# Side-chain replacements in a minibinder against an Actinomycetes helix-turn-helix protein

The starting design was a 65-residue, three-helix minibinder modelled against a helix-turn-helix domain protein from Actinomycetes. All structures and binding effects described here were computed, and none was measured.

Target sequence: MPSGVTVVAGNLQRLRGERGLTLAALAARSGVAKGTISELERGRGNPTIETLFALAYALEATLADLVEEEQAPAIEVVRAAERPPITGRPLDARLLHRSRHPDMTVETYELFLHPGADHRAKAHRPGTREHMYVISGEVDTGPPEAPIRLEPGDYASFPADTSHVYRSRTDSRALLIMTVPKSALPH

Starting design: SYKEIFNAVLSEYKDEFDDTEEVEKQLEDYLKKLGIDYNKDMSGIELIKIISNILEVIYNARIIM

Co-folded model of the target and the binder:
Amino acid sequence: MPSGVTVVAGNLQRLRGERGLTLAALAARSGVAKGTISELERGRGNPTIETLFALAYALEATLADLVEEEQAPAIEVVRAAERPPITGRPLDARLLHRSRHPDMTVETYELFLHPGADHRAKAHRPGTREHMYVISGEVDTGPPEAPIRLEPGDYASFPADTSHVYRSRTDSRALLIMTVPKSALPH
Amino acid sequence: SYKEIFNAVLSEYKDEFDDTEEVEKQLEDYLKKLGIDYNKDMSGIELIKIISNILEVIYNARIIM
């Protein structure tokens, strides 16, 4: 595996190049000495969190953009042990995958609805849609005034930029895919 | 400097989290579930990567909840 400093070096070079910035221009924007930036781009140095944050900010990027490996593998595998669910009162949720496309973000979740769950989700960002596939149990979902019951193997797609519900009498598991238009993302 | 990194990454979400103490608790609970001890032989860059990934998981799960 490449070292963390090597990954930062490559990302820094790429992001700076994409913005058309010289080392001097990035130094001026970030307040980080030009020599420090040069050493980092060569895979050297031991940057502080403050240095990385200042560079990310000046590049209009996040800390994650600096530290993430540039290429995703052709096959992405998420093992269950790597993504335990976030626990919640009416349901637990596990983000399986998030993919960013030019016009939208697609997020795939596994939901674990507790017996007696009756959750009214607030409207998500404009244009958001949800797709539910029930793995086990049974789930009522969709508009609060006219929810649709889904049994194992059933699928529904519905708007999620308006109020919607998740209800379950028993333990239920479902796959949920959320699509969020890029124009609606806060980042 | 776990706390410094947490605060830096969290600040990139601006006001999208209501309660930073609860978010930090969720992060620590999630690290525990993963068996990660951030005090042992972990570089600052590795810690940024782990915290960034977990905060993204928490953020997205809270949207559904």

The binder's first helix lay across target Ile49, Phe53 and Leu63, and its second met the target loop around Pro84. Its third helix ran from target Val5 and Val67 to a sheet bearing Leu95, Arg98 and Tyr109. Each candidate was made from, and compared with, the current lead, initially the starting design. All replacements were in the binder.

## 1. E12T and M65N

With E12T and M65N, the binder was less likely to bind, by the model. Glu12 had lain against target Phe53, Thr62 and Leu63, hydrogen bonding to the Leu63 backbone, while Met65 had nestled beside target Ile86 and Leu91. Shorter polar side chains may have served neither site, but the candidate could not be placed reliably, leaving the cause uncertain.

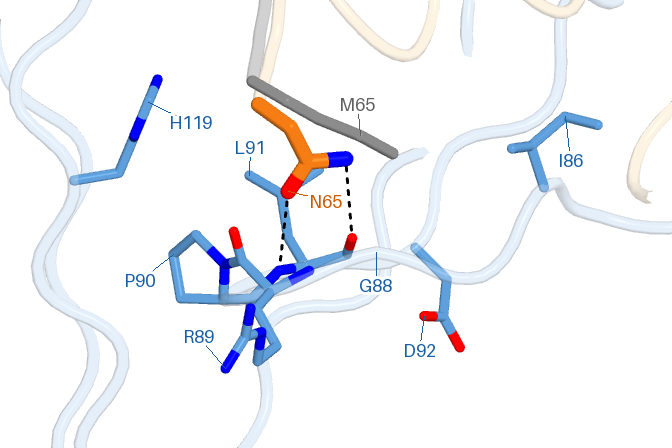
M65N near target Ile86, Leu91 and His119, with the old side chain gray, the new one orange and target residues blue. Only one of the repeated predictions is pictured each time, with dashes for its possible hydrogen bonds; only those that persist from model to model count as bonds in the text.

## 2. E16K and I63Q

E16K and I63Q left predicted affinity about the same. Glu16 had only grazed the target, and lysine found no lasting partner. Ile63 had rested against target His124 and Met178, whereas glutamine merely brushed His124. A new salt bridge from binder Lys49 to target Glu69 may have offset the losses.

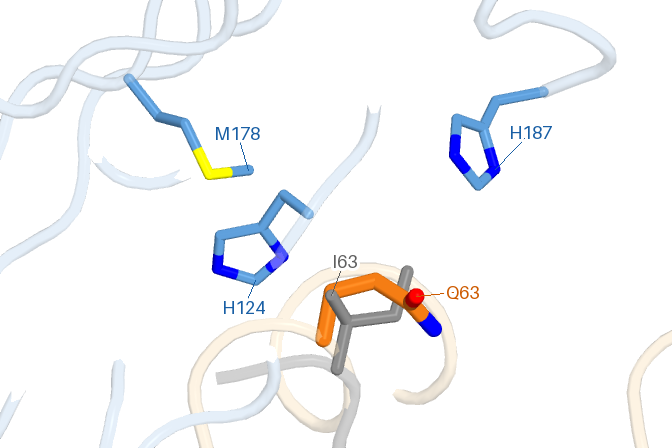
I63Q beside target His124, Met178 and His187.

## 3. E4G, K33R and E56D

The combination of E4G, K33R and E56D had little predicted effect on binding. Glycine removed a negative charge near target Glu50 but offered no contact. Arg33, like lysine, lay against target Pro84 and hydrogen bonded to the Pro85 backbone. The shorter Asp56 kept the salt bridge to target Arg98 and lost that to Arg100, so small gains and losses may have cancelled.

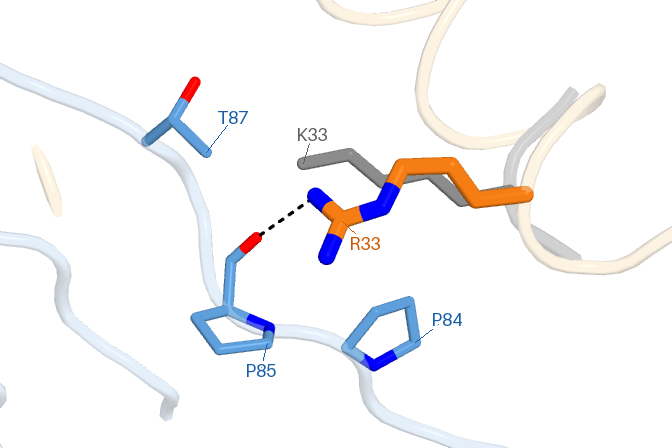
K33R beside target Pro84, Pro85 and Thr87.

## 4. Y30S

Y30S was predicted to weaken binding. Tyr30 had covered target Arg83, Pro84 and Ile86 and hydrogen bonded to the Pro84 backbone. No dependable pose emerged with serine. Because this replacement stood alone, it suggested that the loop needed a larger side chain here, such as a ring able to lie against proline.

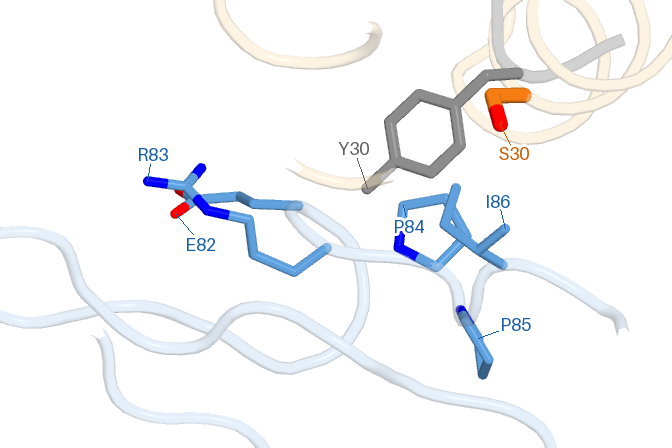
Y30S beside target Arg83, Pro84 and Ile86.

## 5. Y30F, K49Y and N53Q

Predicted affinity was lower with Y30F, K49Y and N53Q. Phenylalanine kept the ring at position 30 but lacked the hydroxyl for bonding to target Pro84. Lys49 had leaned on target Val67, and Asn53 had scarcely reached target Glu68. The candidate's position on the target was uncertain, so the loss could not be assigned to the hydroxyl or to either other change.

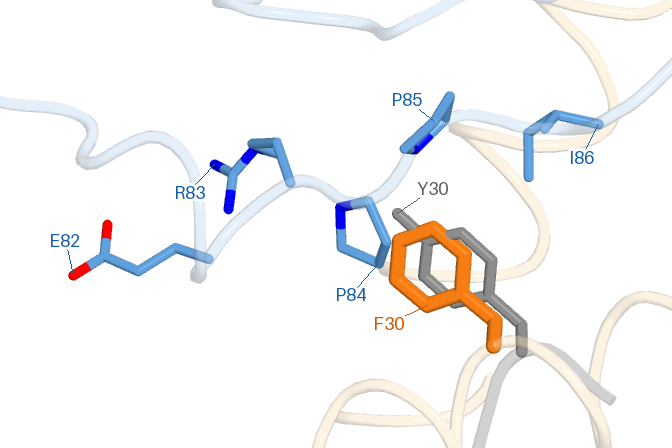
Y30F beside target Arg83, Pro84 and Ile86.

## 6. A8W and A61V

A8W with A61V was about as likely to bind as the current lead, by the model. Tryptophan extended alanine's contact with target Ile49 and Phe53 to Glu50, and valine added target Ala93 to the contact with Ile86. Meanwhile, binder Ile63 and Met65 lost some packing, perhaps cancelling the benefit of the added bulk.

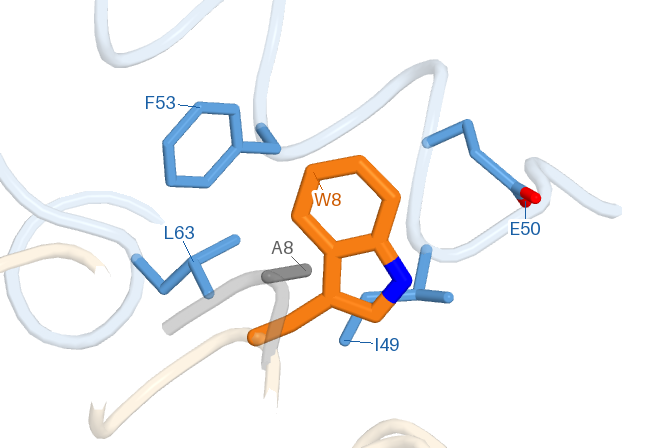
A8W beside target Ile49, Glu50 and Phe53.

## 7. E4R and N60S

Together, E4R and N60S were predicted to strengthen binding. Arginine turned the repulsion between Glu4 and target Glu50 into a salt bridge. Serine preserved asparagine's contacts with target Leu95 and Tyr109 and added a hydrogen bond to Arg98. Either new polar interaction could have contributed, and this candidate became the current lead.

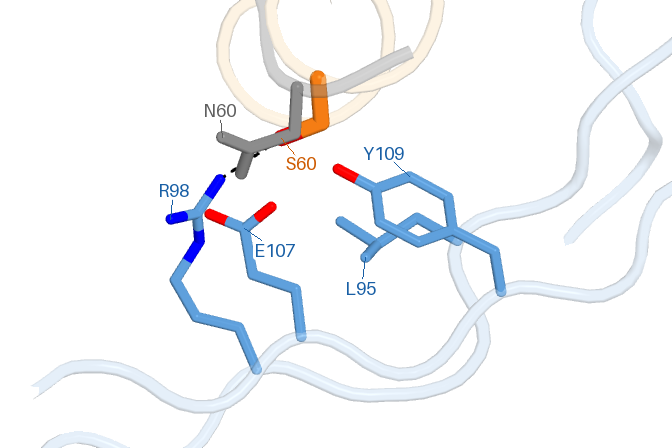
N60S beside target Leu95, Arg98 and Tyr109.

## 8. A8F

A8F was predicted to boost binding. Phenylalanine reached target Glu50 as well as Ile49 and Phe53, probably burying more of this largely nonpolar patch than alanine had. Tryptophan had touched the same residues without a net gain, but it had come with another replacement, in a different background, and may have fitted less well. Phe8 was carried forward.

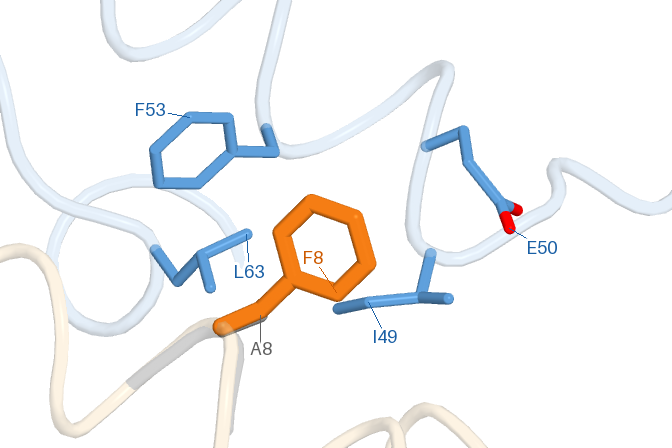
A8F beside target Ile49, Glu50 and Phe53.

## 9. E16Q, E56F and I63L

Predicted binding was essentially unchanged by E16Q, E56F and I63L. Gln16 gave up the salt bridge that Glu16 made to target Arg125 in the current lead, and Leu63 lost isoleucine's contact with target Met178. Phe56 traded salt bridges with target Arg98 and Arg100 for packing against Leu95 and Arg98, suggesting that nonpolar contact could substitute for charge pairing there.

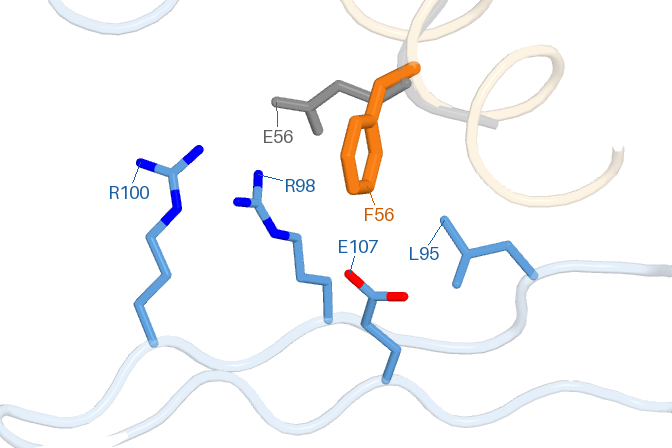
E56F beside target Leu95, Arg98 and Arg100.

## 10. R4K, I48A and A61E

R4K, I48A and A61E were predicted to destabilize the complex severely. Lys4 retained the salt bridge to target Glu50 but no longer touched Ile49. Ile48 had spanned target Ile49, Leu63 and Val67, of which alanine reached only Leu63. Glu61 placed a charge against nonpolar target Ile86. Lost hydrophobic contact and a poorly accommodated charge were both plausible causes.

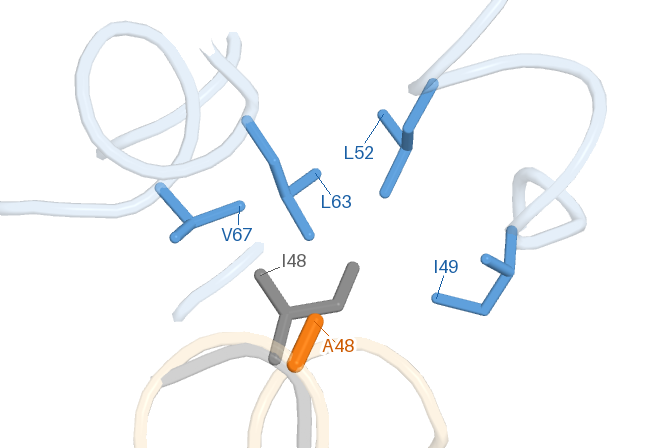
I48A beside target Ile49, Leu63 and Val67.

## 11. I45E and S60T

Pairing I45E with S60T was predicted to diminish binding. Ile45 had touched target Gly4, Val5 and Val67, whereas glutamate in this pose kept only Val67 and gained no polar partner. Thr60 held serine's contacts with target Leu95 and Tyr109 but lost the hydrogen bond to Arg98. Either change might have accounted for the decline.

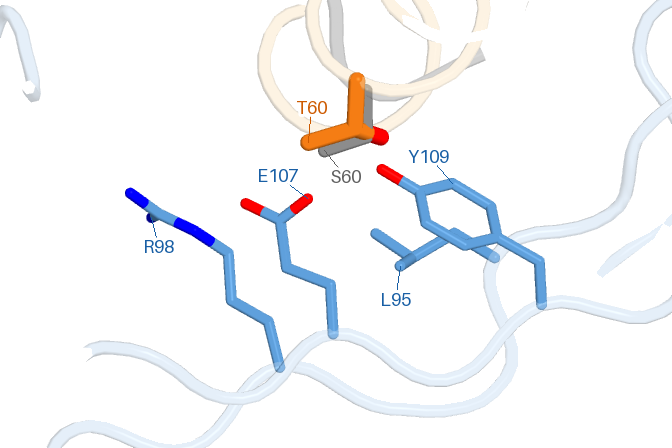
S60T beside target Leu95, Arg98 and Tyr109.

## 12. I5V

I5V made no appreciable difference to predicted affinity. Valine, shorter by one carbon, only skimmed target Ile49, against which isoleucine had rested. This contact apparently contributed little, and Ile5 was retained.

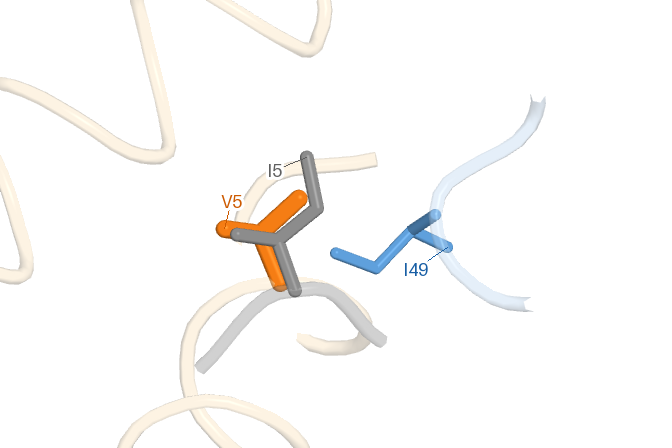
I5V beside target Ile49.

## 13. R4M and E12A

The candidate carrying R4M and E12A was much less likely to bind, by the model. Met4 touched target Glu50 but could not form arginine's salt bridge. Ala12 kept only target Thr62, losing glutamate's packing with Phe53 and Leu63 and its hydrogen bond to the Leu63 backbone. The first helix thus shed polar anchors at both positions, which probably explained the drop.

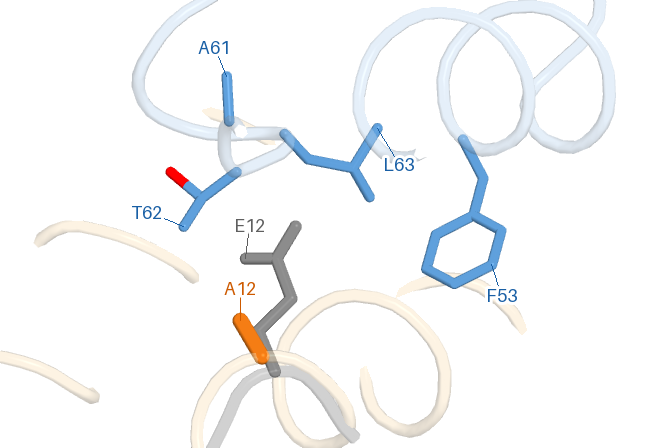
E12A beside target Phe53, Thr62 and Leu63.

## 14. V9I, E16W and S60N

Predicted affinity was far lower after V9I, E16W and S60N. Ile9, like valine, hardly met target Leu63, and Trp16 exchanged the salt bridge to target Arg125 for a glancing contact with Pro186. Asn60 still touched target Tyr109 but lost Leu95 and the hydrogen bonds to Arg98 and Tyr109. The contacts did not fully explain so large a fall, since candidate 9 had tolerated losing the Arg125 bridge and Arg98 bond.

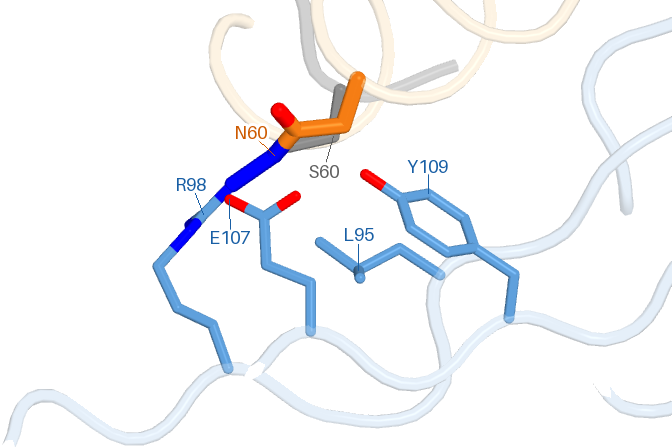
S60N beside target Leu95, Arg98 and Tyr109.

## 15. K49I and Y59E

K49I and Y59E were predicted to weaken binding greatly. Ile49 of the binder lost lysine's contact with target Val67. Tyr59 had only brushed target Arg125, whereas glutamate paired with Arg98 but also approached the like-charged Glu107. The binder shifted, and its second helix lost some hold on target Glu82 and Pro84. The new salt bridge apparently could not compensate.

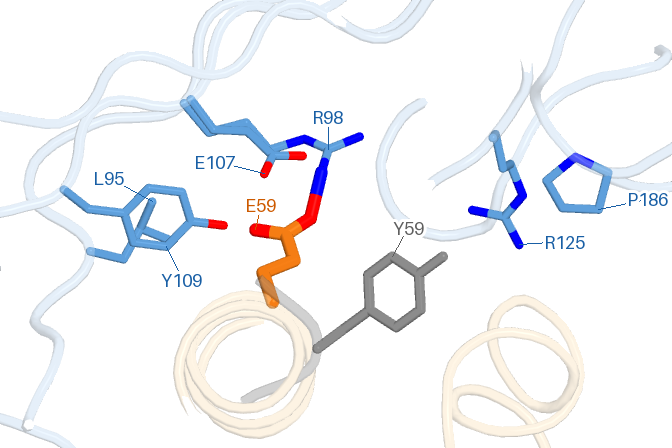
Y59E beside target Arg98, Glu107 and Tyr109.

## 16. R4Y, F8H and I48F

Introducing R4Y, F8H and I48F was predicted to destabilize the complex. Tyr4 lay across target Ile49, Glu50 and Phe53 without a salt bridge, and the more polar His8 kept only Phe53. Phe48 gained target Ala64 but lost Ile49. Binder Glu12 also came away from target Phe53 and Leu63, suggesting that the new rings had unsettled the first helix.

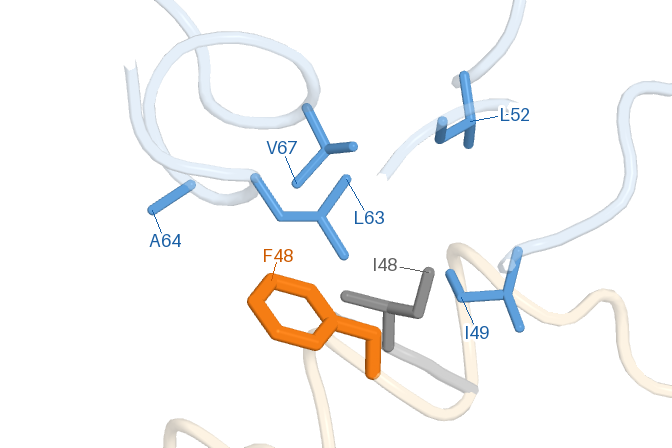
I48F beside target Leu63, Ala64 and Val67.

## 17. D15G, S43K and I45E

D15G, S43K and I45E were predicted to strengthen binding greatly, and all were carried forward. Neither Asp15 nor Ser43 had held a lasting contact. Gly15 now grazed target Lys122, and Lys43 lay along target Asn46 and Thr48. Glu45 left target Val67 and hydrogen bonded to Ser3 and the backbones of Gly4 and Val5, where free amides at a helix start can welcome a carboxylate.

The binder also shifted, gaining a salt bridge from Asp18 to target Lys122 while Tyr30 lost its hydrogen bond to target Pro84. Because I45E had also appeared in the less favorable candidate 11, any benefit from it probably depended on the accompanying replacements or the new pose.

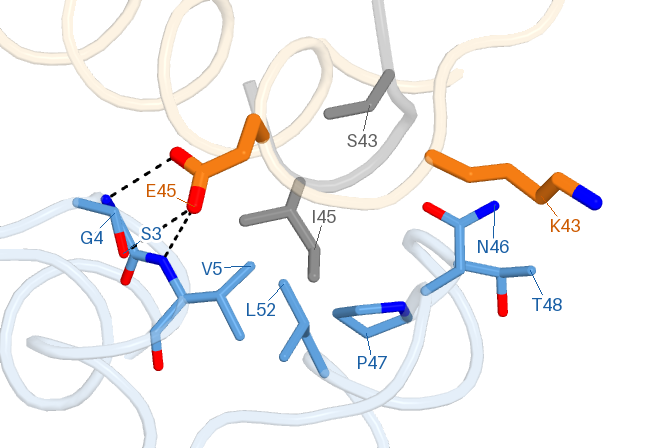
I45E and S43K beside target Ser3, Gly4, Val5, Asn46 and Thr48.

## The final design and what the target favored

Candidate 17 was the best design overall, carrying E4R, A8F, D15G, S43K, I45E and N60S. Its interface was modelled with confidence, and its predicted affinity was far higher than that of the starting design.

Final design: SYKRIFNFVLSEYKGEFDDTEEVEKQLEDYLKKLGIDYNKDMKGEELIKIISNILEVIYSARIIM

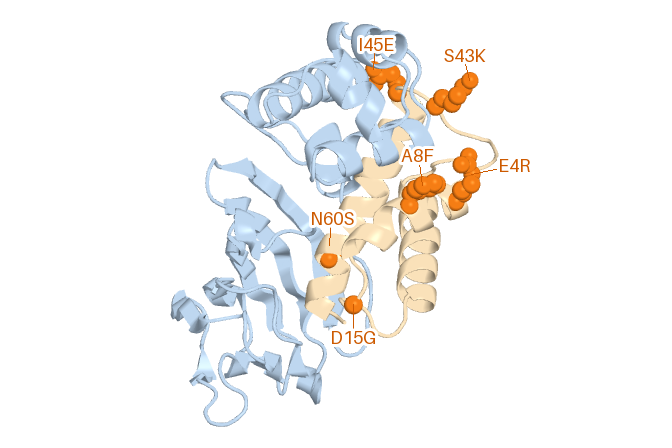
The final complex, with the target pale blue, the binder pale orange and side chains differing from the start as orange spheres.

On the binder's first helix, the predictions favored a positive charge at position 4 facing target Glu50, phenylalanine at 8 over target Ile49 and Phe53, and glutamate at 12 bonding to the target Leu63 backbone. On the second, they favored tyrosine at 30 against target Pro84 and Ile86. Only the preferences at 8 and 30 were supported by single replacements.

Around the third helix, the favored arrangement had Lys43 beside target Asn46, Glu45 capping the target's first helix, and hydrophobic Ile48 against target Val8 and Val67. A small polar residue suited position 60, near target Leu95. In the final pose, binder Tyr59 engaged target Arg98 and Tyr109, while binder Ile63 and Ile64 covered nonpolar surface around target Ala93.

The predictions argued against shortening binder residues 12, 30 or 48, and against acids at 59 or 61, although most of that evidence came from combined replacements. Binder positions 5, 33, 56 and 63 appeared more tolerant, at least before the pose shifted.